# What the helical face of a HEPN domain asks of a nanobody

What does a binder meet when it settles on this protein? Mostly the sides of helices, with a short stretch of strand and some loop at the edge. Greasy side chains lie there among basic ones, so oily and charged contacts sit close together. The target is a HEPN domain-containing protein from Candidatus Falkowbacteria, and the binder is a nanobody, a single antibody domain that reaches out with three loops, CDR1, CDR2 and CDR3.

Nothing here was measured in a laboratory: a structure prediction model builds every complex, and its own rating of the interface decides how each change is called. Residues are numbered sequentially along each chain, not by an antibody scheme.

Target sequence: MKTTKQQEINFLQIRSFLESVERRLKKAEQILKVDEQSGFQAAYEAMIRASLGFMLSFGRRPRSTVGHHKIIIEFVGQKFGNKYVSLIGSFDEMRKKRNKAIYEPFGTIGEKEAADAIKTAKEFIGIVYNHIRDKDRQPTLKI

Starting nanobody sequence: EVQLVESGGGLVQAGGSLRLSCVASGIDVDELLLAWYRQPPGNERDWVATIFLDGTDYADSVKGRFTVSRDNAKNTLYLQMNSLEPEDTATYYCWDLLTEIWGQGTLVTVSS

The predicted pose of the binder on its target:
């Protein structure tokens, strides 16, 4: 697929990458207490990082194209399936809101939106983390 | 907050080599998908190379001649360009997937 490329799976590297995601999510919670927009952006970025780790667990990585974040969210959505359509929808809405921040007045992200972003990020990252843990424990058979 | 600053561009003769640098601030290069793009005069911006963790990828036009790497201690992304040709003349930009921020660019001119 032109939007992703095959890459060797290295679960030690992926686990280390996901530990970075967890640290960044905790930092986002702290940032939110003093700056809702920065907290929102940090939560969103943690979700993108988690999505990259998720792609690596399938032996894929993104190729360089404009619109990379949307492509990443679509990949994750396809793998998560219909059970998580609402969650992936929230993720994509966060992408759109982040993109609009360039053209809108400062402070357009309110307390509820930032708190909801943290909640969404925690749920999403938890699902990714459990998925990676489960795949790491399974032997890979080449047929 | 996040900034990417390219340097190392200049005039070089065909067949020569040049190393570009992209210094990042406000973000760690070892946790990102980073890429080099180039924009030839009067043309659109073209993808050149990507590095993500240990994985690299290159446009067909530069495979075997260009190498992307990073130095985490200096928070710097590199593009080593060998066997340069006039068609490589462009402004070279680094780009970060997470923030989607571009650097200001550095001009490379390859003369015949």
């Amino acid at each position: 697929m032109k939007t992703t490329k095959q890459q060797e799976i290295n679960f030690l590297q992926i686990r280390s990458f996901l530990e970075s995601v967890e640290r960044r999510l905790k930092k986002a919670e702290q940032i939110l207490k003093v700056d809702e927009q920065s907290g929102f952006q940090a939560a969103y970025e943690a979700m993108i990082r988690a999505s990259l780790g998720f792609m690596l667990s399938f032996g894929r990585r993104p190729r360089s194209t404009v619109g990379h974040h949307k492509i990443i969210i679509e990949f994750v959505g396809q793998k998560f399936g219909n059970k998580y359509v609402s969650l992936i929808g929230s993720f994509d809405e966060m992408r759109k809101k982040r993109n609009k921040a360039i053209y809108e007045p400062f402070g357009t992200i309110g307390e509820k939106e930032a708190a909801d972003a943290i909640k969404t990020a925690k749920e999403f990252i938890g699902i990714v983390y459990n998925h990676i843990r489960d795949k790491d424990r399974q032997p890979t058979l080449k047929i | 907050e996040v900034q990417l600053v390219e340097s190392g561009g200049g005039l070089v003769q065909a067949g020569g080599s040049l190393r570009l640098s992209c210094v990042a601030s406000g973000i760690d290069v070892d946790e990102l998908l980073l890429a080099w793009y180039r924009q030839p005069p009067g043309n659109e911006r073209d993808w050149v190379a990507t590095i993500f963790l240990d994985g690299t990828d290159y446009a067909d036009s530069v495979k075997g001649r260009f190498t992307v790497s990073r130095d985490n201690a200096k928070n710097t992304l590199y593009l080593q360009m060998n066997s340069l040709e006039p068609e490589d003349t462009a402004t070279y930009y680094c780009w970060d997937l997470l923030t989607e921020i571009w650097g200001q660019g550095t001009l490379v001119t390859v003369s015949s």

How does the starting nanobody sit in the model? In CDR1, E31 forms salt bridges with the target's R24 and R49. In CDR2, F52 and L53 lie on oily residues such as F17 and L52, while D57 pairs with K5 and R63. In CDR3, L97 and L98 cover more of the helical surface, and E100 pairs with R98. Each design below changes one residue of the best version so far, the template.

## 1. L33→D

Position 33 of the binder lies in CDR1, where L33 rests against the target's P62. Suppose an aspartate takes its place. How would you characterise the impact of L33→D on the bound state?

The bound state is predicted to be strongly destabilised, so the template keeps L33. The model finds no placement it trusts, and so no contacts can be read for D33. A likely reason is that a small, charged side chain is a poor partner for a proline.

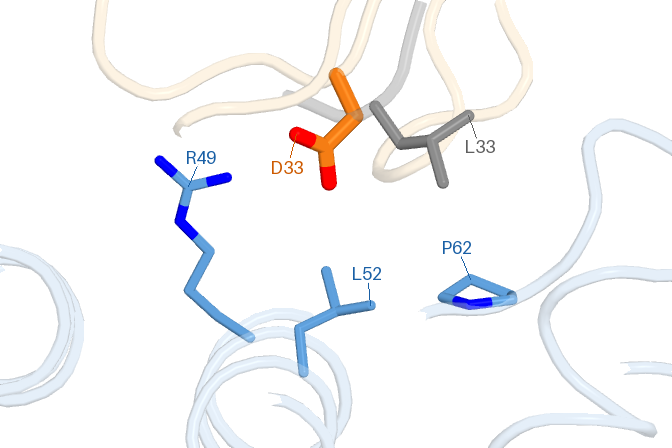
Close-up of L33→D, with the old side chain in gray, the new one in orange and the target's R49, L52 and P62 in blue. Only one of the repeated predictions is pictured each time, with dashes for its possible hydrogen bonds; only those that persist from model to model count as bonds in the text.

## 2. E100→T

At the end of CDR3, the binder's E100 leans on the target's H69 and forms a salt bridge with R98. Threonine is smaller and carries no charge. Does the E100→T variant hold on to the target more tightly?

Seemingly not; its grip is predicted to loosen, and E100 stays in the template. T100 still touches H69 and makes a hydrogen bond to R98, but the salt bridge is gone. Losing the charge opposite an arginine probably accounts for the drop.

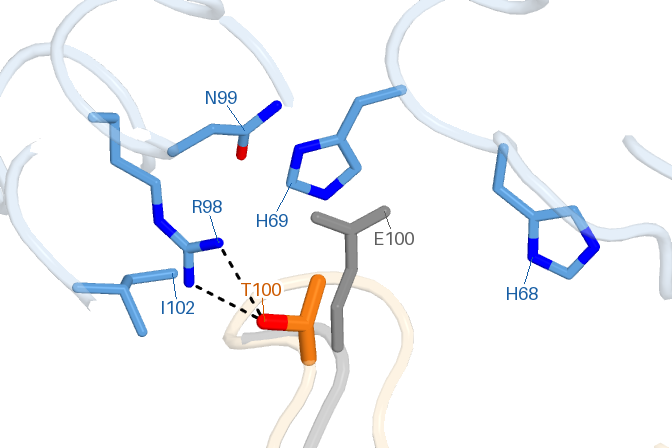
Close-up of E100→T, with the target's H68, H69, R98, N99 and I102.

## 3. L97→K

The binder's L97, in the middle of CDR3, packs among the target's L52, H68, H69 and I72, and its backbone hydrogen-bonds to H69. Now put a lysine there. Which better describes the L97→K variant: a stronger binder than the template, or a weaker one?

A much weaker one, by the model's reckoning, and L97 is retained. No dependable pose emerges, so the lysine's own contacts remain unknown. The probable trouble is a positive charge where leucine had oily company in L52 and I72.

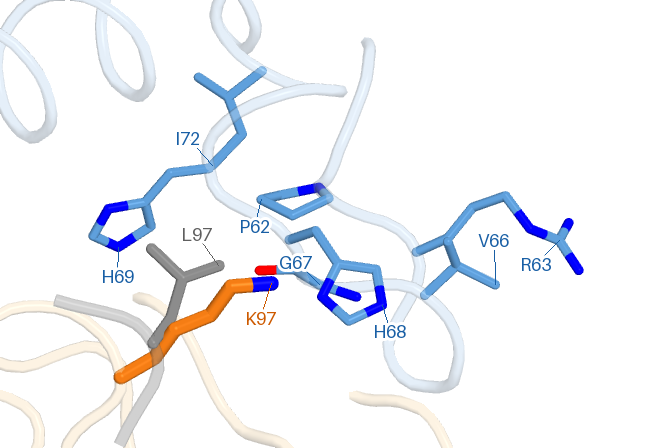
Close-up of L97→K, with the target's P62, R63, V66, G67, H68, H69 and I72.

## 4. F52→M

In CDR2, the binder's F52 packs against the target's F17, L52 and L56. Methionine is also oily, but flexible and not aromatic. Does the binder attach better after F52→M than before?

About as before, the model expects, and the template is left unchanged. M52 keeps L52 and L56 but gives up F17, while the neighbouring L53 picks up a contact with L56. Perhaps an oily side chain of fair size is enough here, with or without a ring.

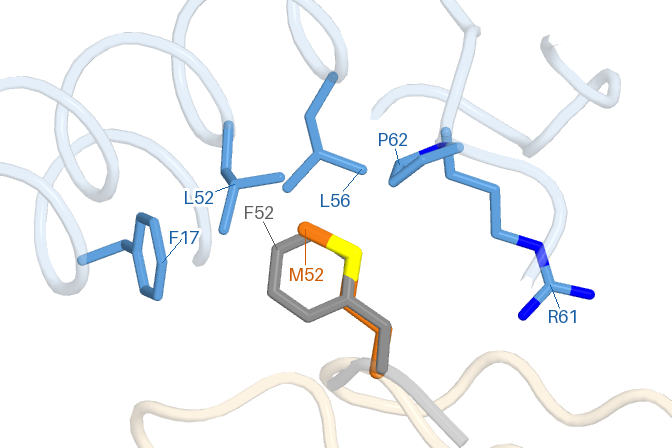
Close-up of F52→M, with the target's F17, L52, L56, R61 and P62.

## 5. L97→W

Back to L97, which touches the target's L52, H68, H69 and I72 and holds H69 through its backbone. Lysine has been tried here; what about a large aromatic? How would you characterise the impact of L97→W on the bound state?

The bound state is predicted to be essentially unaltered, and L97 stays. W97 reaches further, touching I48, P62 and G67 as well as L52, H69 and I72, and its side chain hydrogen-bonds to the backbone of G67. Nearby, D57 gains a salt bridge with R61, while F52 trades F17 for R61. Why so many new contacts bring no predicted gain, the contacts themselves do not explain.

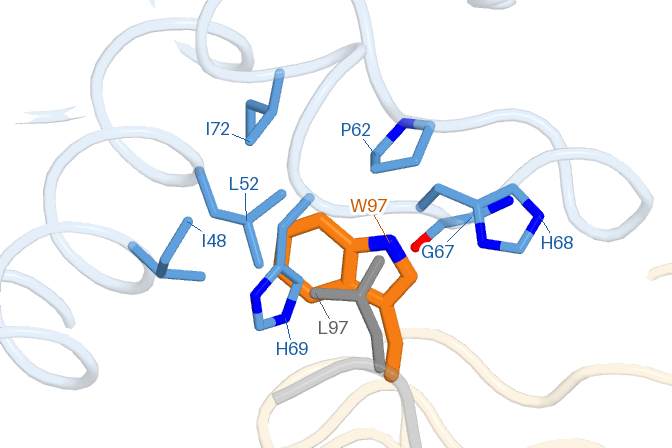
Close-up of L97→W, with the target's I48, L52, P62, G67, H68, H69 and I72.

## 6. D57→G

Near the end of CDR2, the binder's D57 packs on the target's K5 and forms salt bridges with K5 and R63. Glycine removes the side chain altogether. Does the D57→G variant hold on to the target more tightly?

Seemingly not; its grip is predicted to loosen greatly, and D57 remains. The model offers no pose worth trusting. Glycine has nothing with which to answer two basic residues, which is the simplest inference.

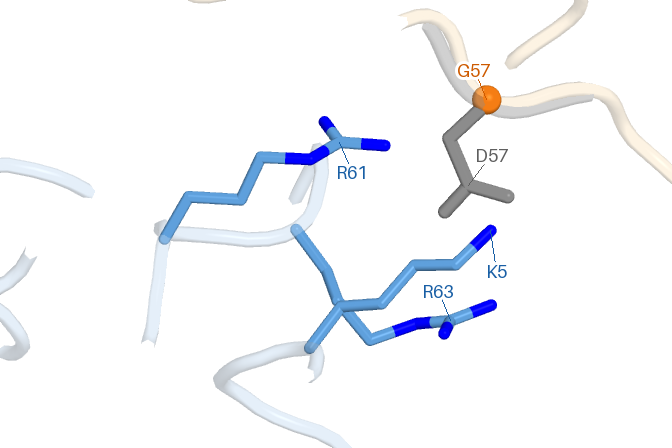
Close-up of D57→G, the variant laid onto the earlier design's pose, with the target's K5, R61 and R63.

## 7. D57→R

What if the same D57, paired with the target's K5 and R63, becomes an arginine, long but of opposite charge? Is the D57→R variant a stronger binder than the template, or a weaker one?

Again a far weaker one, according to the prediction, and D57 is kept. Here too no reliable pose appears. Arginine would set positive charge against positive charge, so repulsion is a reasonable suspicion.

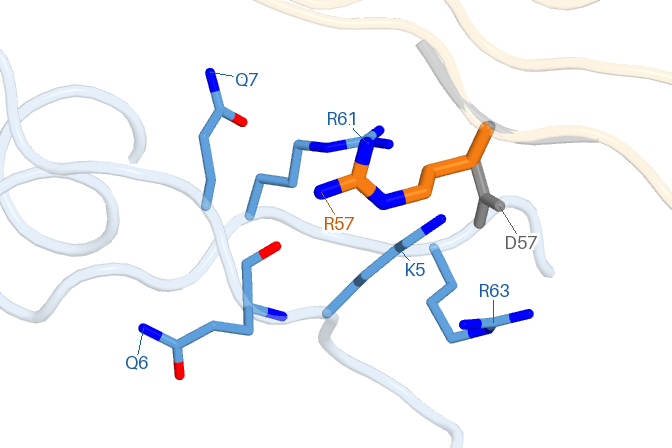
Close-up of D57→R, the variant laid onto the earlier design's pose, with the target's K5, Q6, Q7, R61 and R63.

## 8. T99→R

The binder's T99, in CDR3, contributes a hydrogen bond from its backbone to the target's R98. A substitution can leave such a bond in place while adding a long, charged side chain. Does T99→R make the binder attach better than before?

No, it is expected to attach less well, and T99 stays. R99 keeps the backbone bond and gains a salt bridge with E45, yet it also lies close to R24, which has the same charge. Elsewhere E31 loses its salt bridge with R49, L33 its contact with P62, and L97 its contact with H69. Crowding another positive charge into a basic neighbourhood may cost more than the new salt bridge returns.

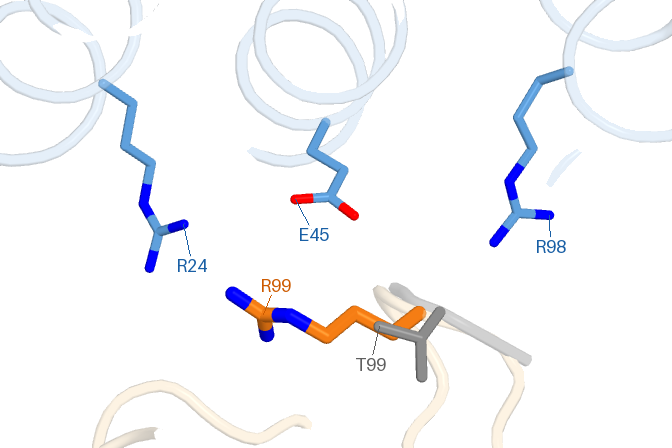
Close-up of T99→R, with the target's R24, E45 and R98.

## 9. L33→F

Return to L33, in contact with the target's P62. Aspartate was the first replacement; phenylalanine is larger, oily and aromatic. How would you characterise the impact of L33→F on the bound state?

The bound state is predicted to be stabilised, so F33 enters the template. It still packs on P62. I27 now touches R24 and L98 reaches L52, though E31 loses its salt bridge with R49, W95 its contact with H68, and L97 its contact with H69. A broader oily surface against the proline may help, but the mixed contacts do not settle the matter.

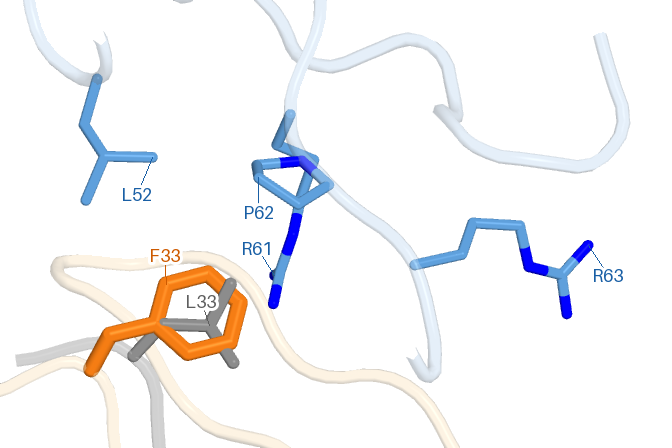
Close-up of L33→F, with the target's L52, R61, P62 and R63.

## 10. L53→G

With F33 in place, look at CDR2 again, where the binder's L53 packs on the target's Q13. Does the L53→G variant hold on to the target more tightly?

Seemingly not; the model predicts a far looser grip, and L53 stays. The whole pose shifts, leaving G53 only just within reach of F17. E31 loses its hydrogen bond to S20, D54 its hydrogen bond to Q13, and I27 its contact with R24. Without an oily side chain at 53, the loop probably has too little to hold it in position.

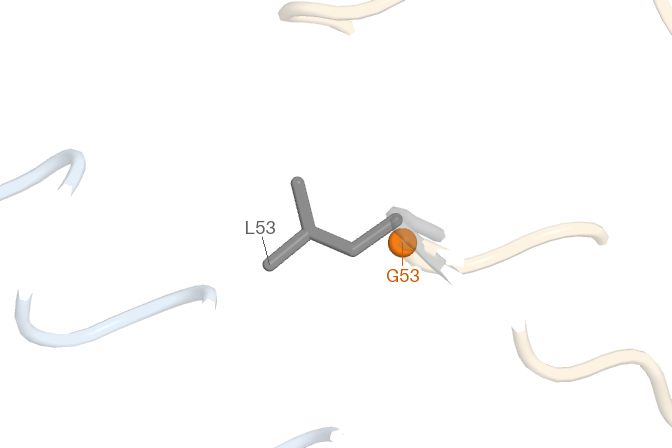
Close-up of L53→G, the old binder laid onto the new pose, with no target residue close enough to be drawn.

## 11. F33→A

How much does the size of F33 matter? It packs on the target's P62, and alanine is oily too, only much smaller. Which better describes the F33→A variant: a stronger binder than the template, or a weaker one?

A weaker one, the model predicts, so F33 is retained. A33 loses P62 and makes only a marginal approach to L52, though L97 gains a contact with L52. Being oily seems insufficient at this position; the side chain must also be large enough to reach.

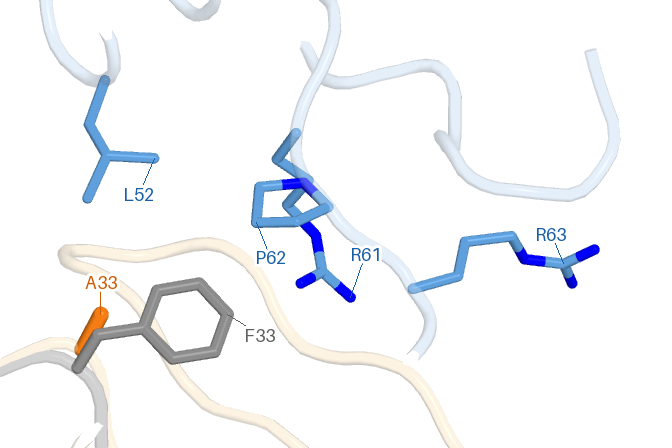
Close-up of F33→A, with the target's L52, R61, P62 and R63.

## 12. E100→D

The binder's E100 packs on the target's H69 and pairs with R98. Aspartate has the same charge on a shorter side chain. Does the binder attach better after E100→D than before?

No, it is predicted to attach less well, and E100 stays in the template. D100 hardly meets R98, and both the salt bridge and the contact with H69 disappear. Threonine lacked the charge; aspartate has it but apparently falls short.

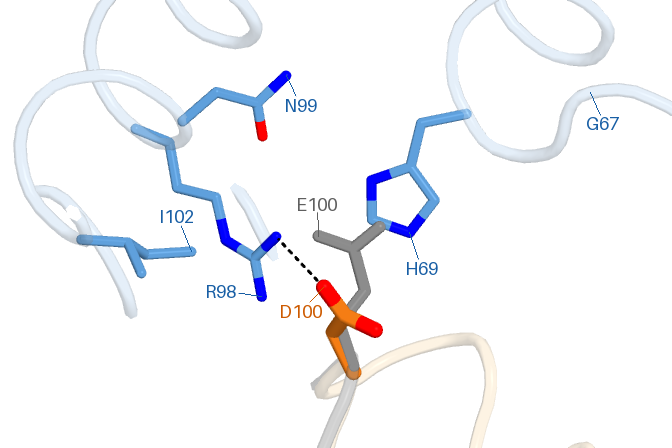
Close-up of E100→D, with the target's G67, H69, R98, N99 and I102.

## 13. L98→I

The binder's L98, in CDR3, packs on the target's I48, R49 and L52. Isoleucine has the same number of atoms, branched closer to the backbone. How would you characterise the impact of L98→I on the bound state?

The bound state is predicted to be strongly stabilised, and I98 joins F33 in the template. I98 keeps all three contacts, adds E45, and hydrogen-bonds to H69 through its backbone. In CDR2, F52 gains a backbone hydrogen bond to Q7, and L53 touches F17. The different branching may simply fit better, although these contacts alone hardly account for so large an effect.

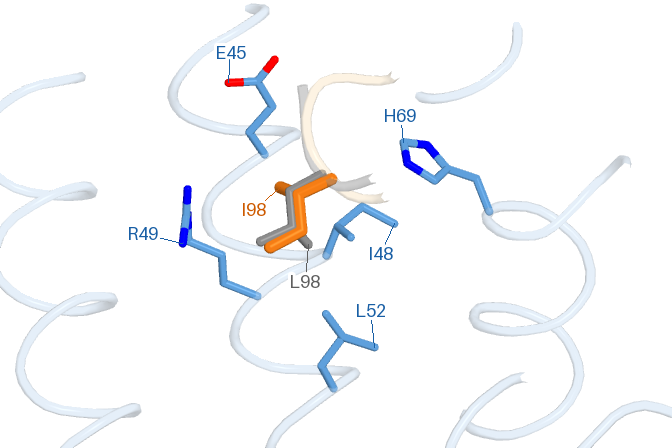
Close-up of L98→I, with the target's E45, I48, R49, L52 and H69.

## 14. F52→Q

The binder's F52 now packs on the target's F17, L52 and L56 and hydrogen-bonds to Q7 through its backbone. Methionine was tried here earlier; glutamine is of similar length but polar. Does the F52→Q variant hold on to the target more tightly?

Seemingly not; its grip is expected to weaken severely, and F52 remains. Q52 loses all of those partners and packs on R61 instead. T50 gives up its hydrogen bond to R61, while T56 gains one through its backbone. A polar side chain is likely a poor match for such an oily patch.

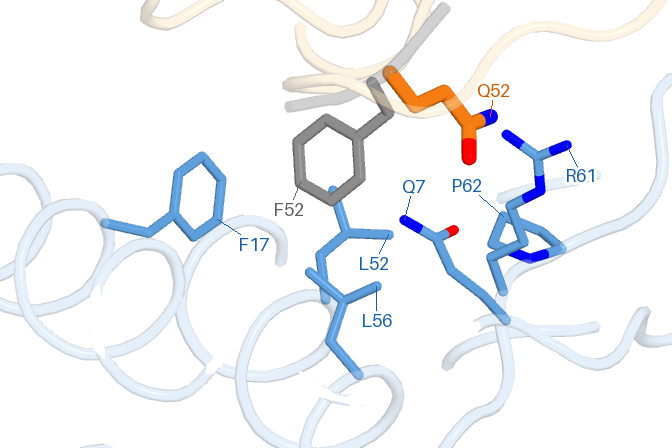
Close-up of F52→Q, with the target's Q7, F17, L52, L56, R61 and P62.

## 15. T50→W

At the start of CDR2, the binder's T50 hydrogen-bonds to the target's R61 and packs on S64. Tryptophan is far bulkier. Is the T50→W variant a stronger binder than the template, or a weaker one?

A much weaker one, by prediction, and T50 stays. W50 barely meets R61 and S64, and F52 loses its backbone bond to Q7. The spot is probably too tight for so large a side chain.

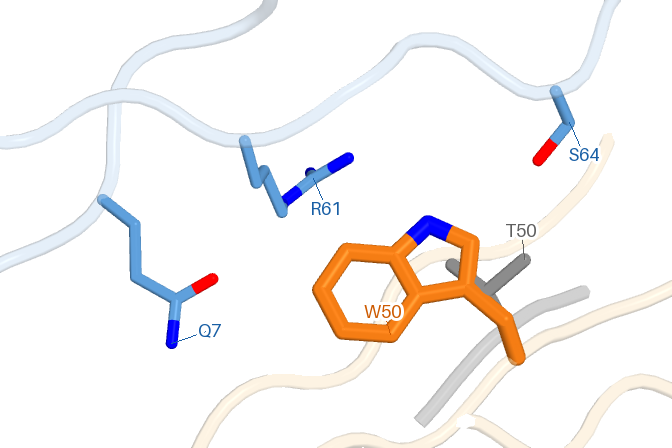
Close-up of T50→W, with the target's Q7, R61 and S64.

## The design that remains

Which design stands at the end? The one carrying L33→F/L98→I, predicted to bind far better than the starting nanobody. Whether it truly binds is unknown.

Final nanobody sequence: EVQLVESGGGLVQAGGSLRLSCVASGIDVDELFLAWYRQPPGNERDWVATIFLDGTDYADSVKGRFTVSRDNAKNTLYLQMNSLEPEDTATYYCWDLITEIWGQGTLVTVSS

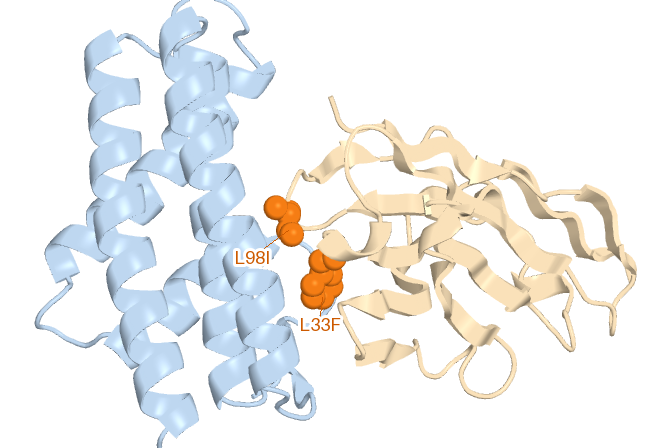
The whole final complex, target in pale blue and binder in pale orange, with the side chains that differ from the start as orange spheres.

## What this target wants from a binder

What, then, do the predictions favor? Oily side chains where the target is oily. At 33, beside P62, size counts: phenylalanine is favored over leucine, alanine does worse than phenylalanine, and aspartate fares badly. At 98, against I48, R49 and L52, isoleucine is strongly preferred to leucine. Position 97 appears to accept leucine or tryptophan but not lysine, and 52 accepts phenylalanine or methionine but not glutamine. Position 53 needs its leucine rather than a bare glycine.

Where the target is basic, the predictions favor acid of the proper reach. D57 faces K5, and neither glycine nor arginine replaces it. E100 faces R98, where threonine lacks the charge and aspartate the length. E31, near R23 and R24, looks useful for the same reason, but no substitution tests it.

What is best avoided? Added positive charge, which does poorly at 57, 97 and 99; polar or charged residues in the oily contacts; and bulk at 50, where a small threonine suits R61 and S64. Extra contacts are no guarantee either, as tryptophan at 97 shows. All of this is a model's opinion, and only an experiment can say whether the protein agrees.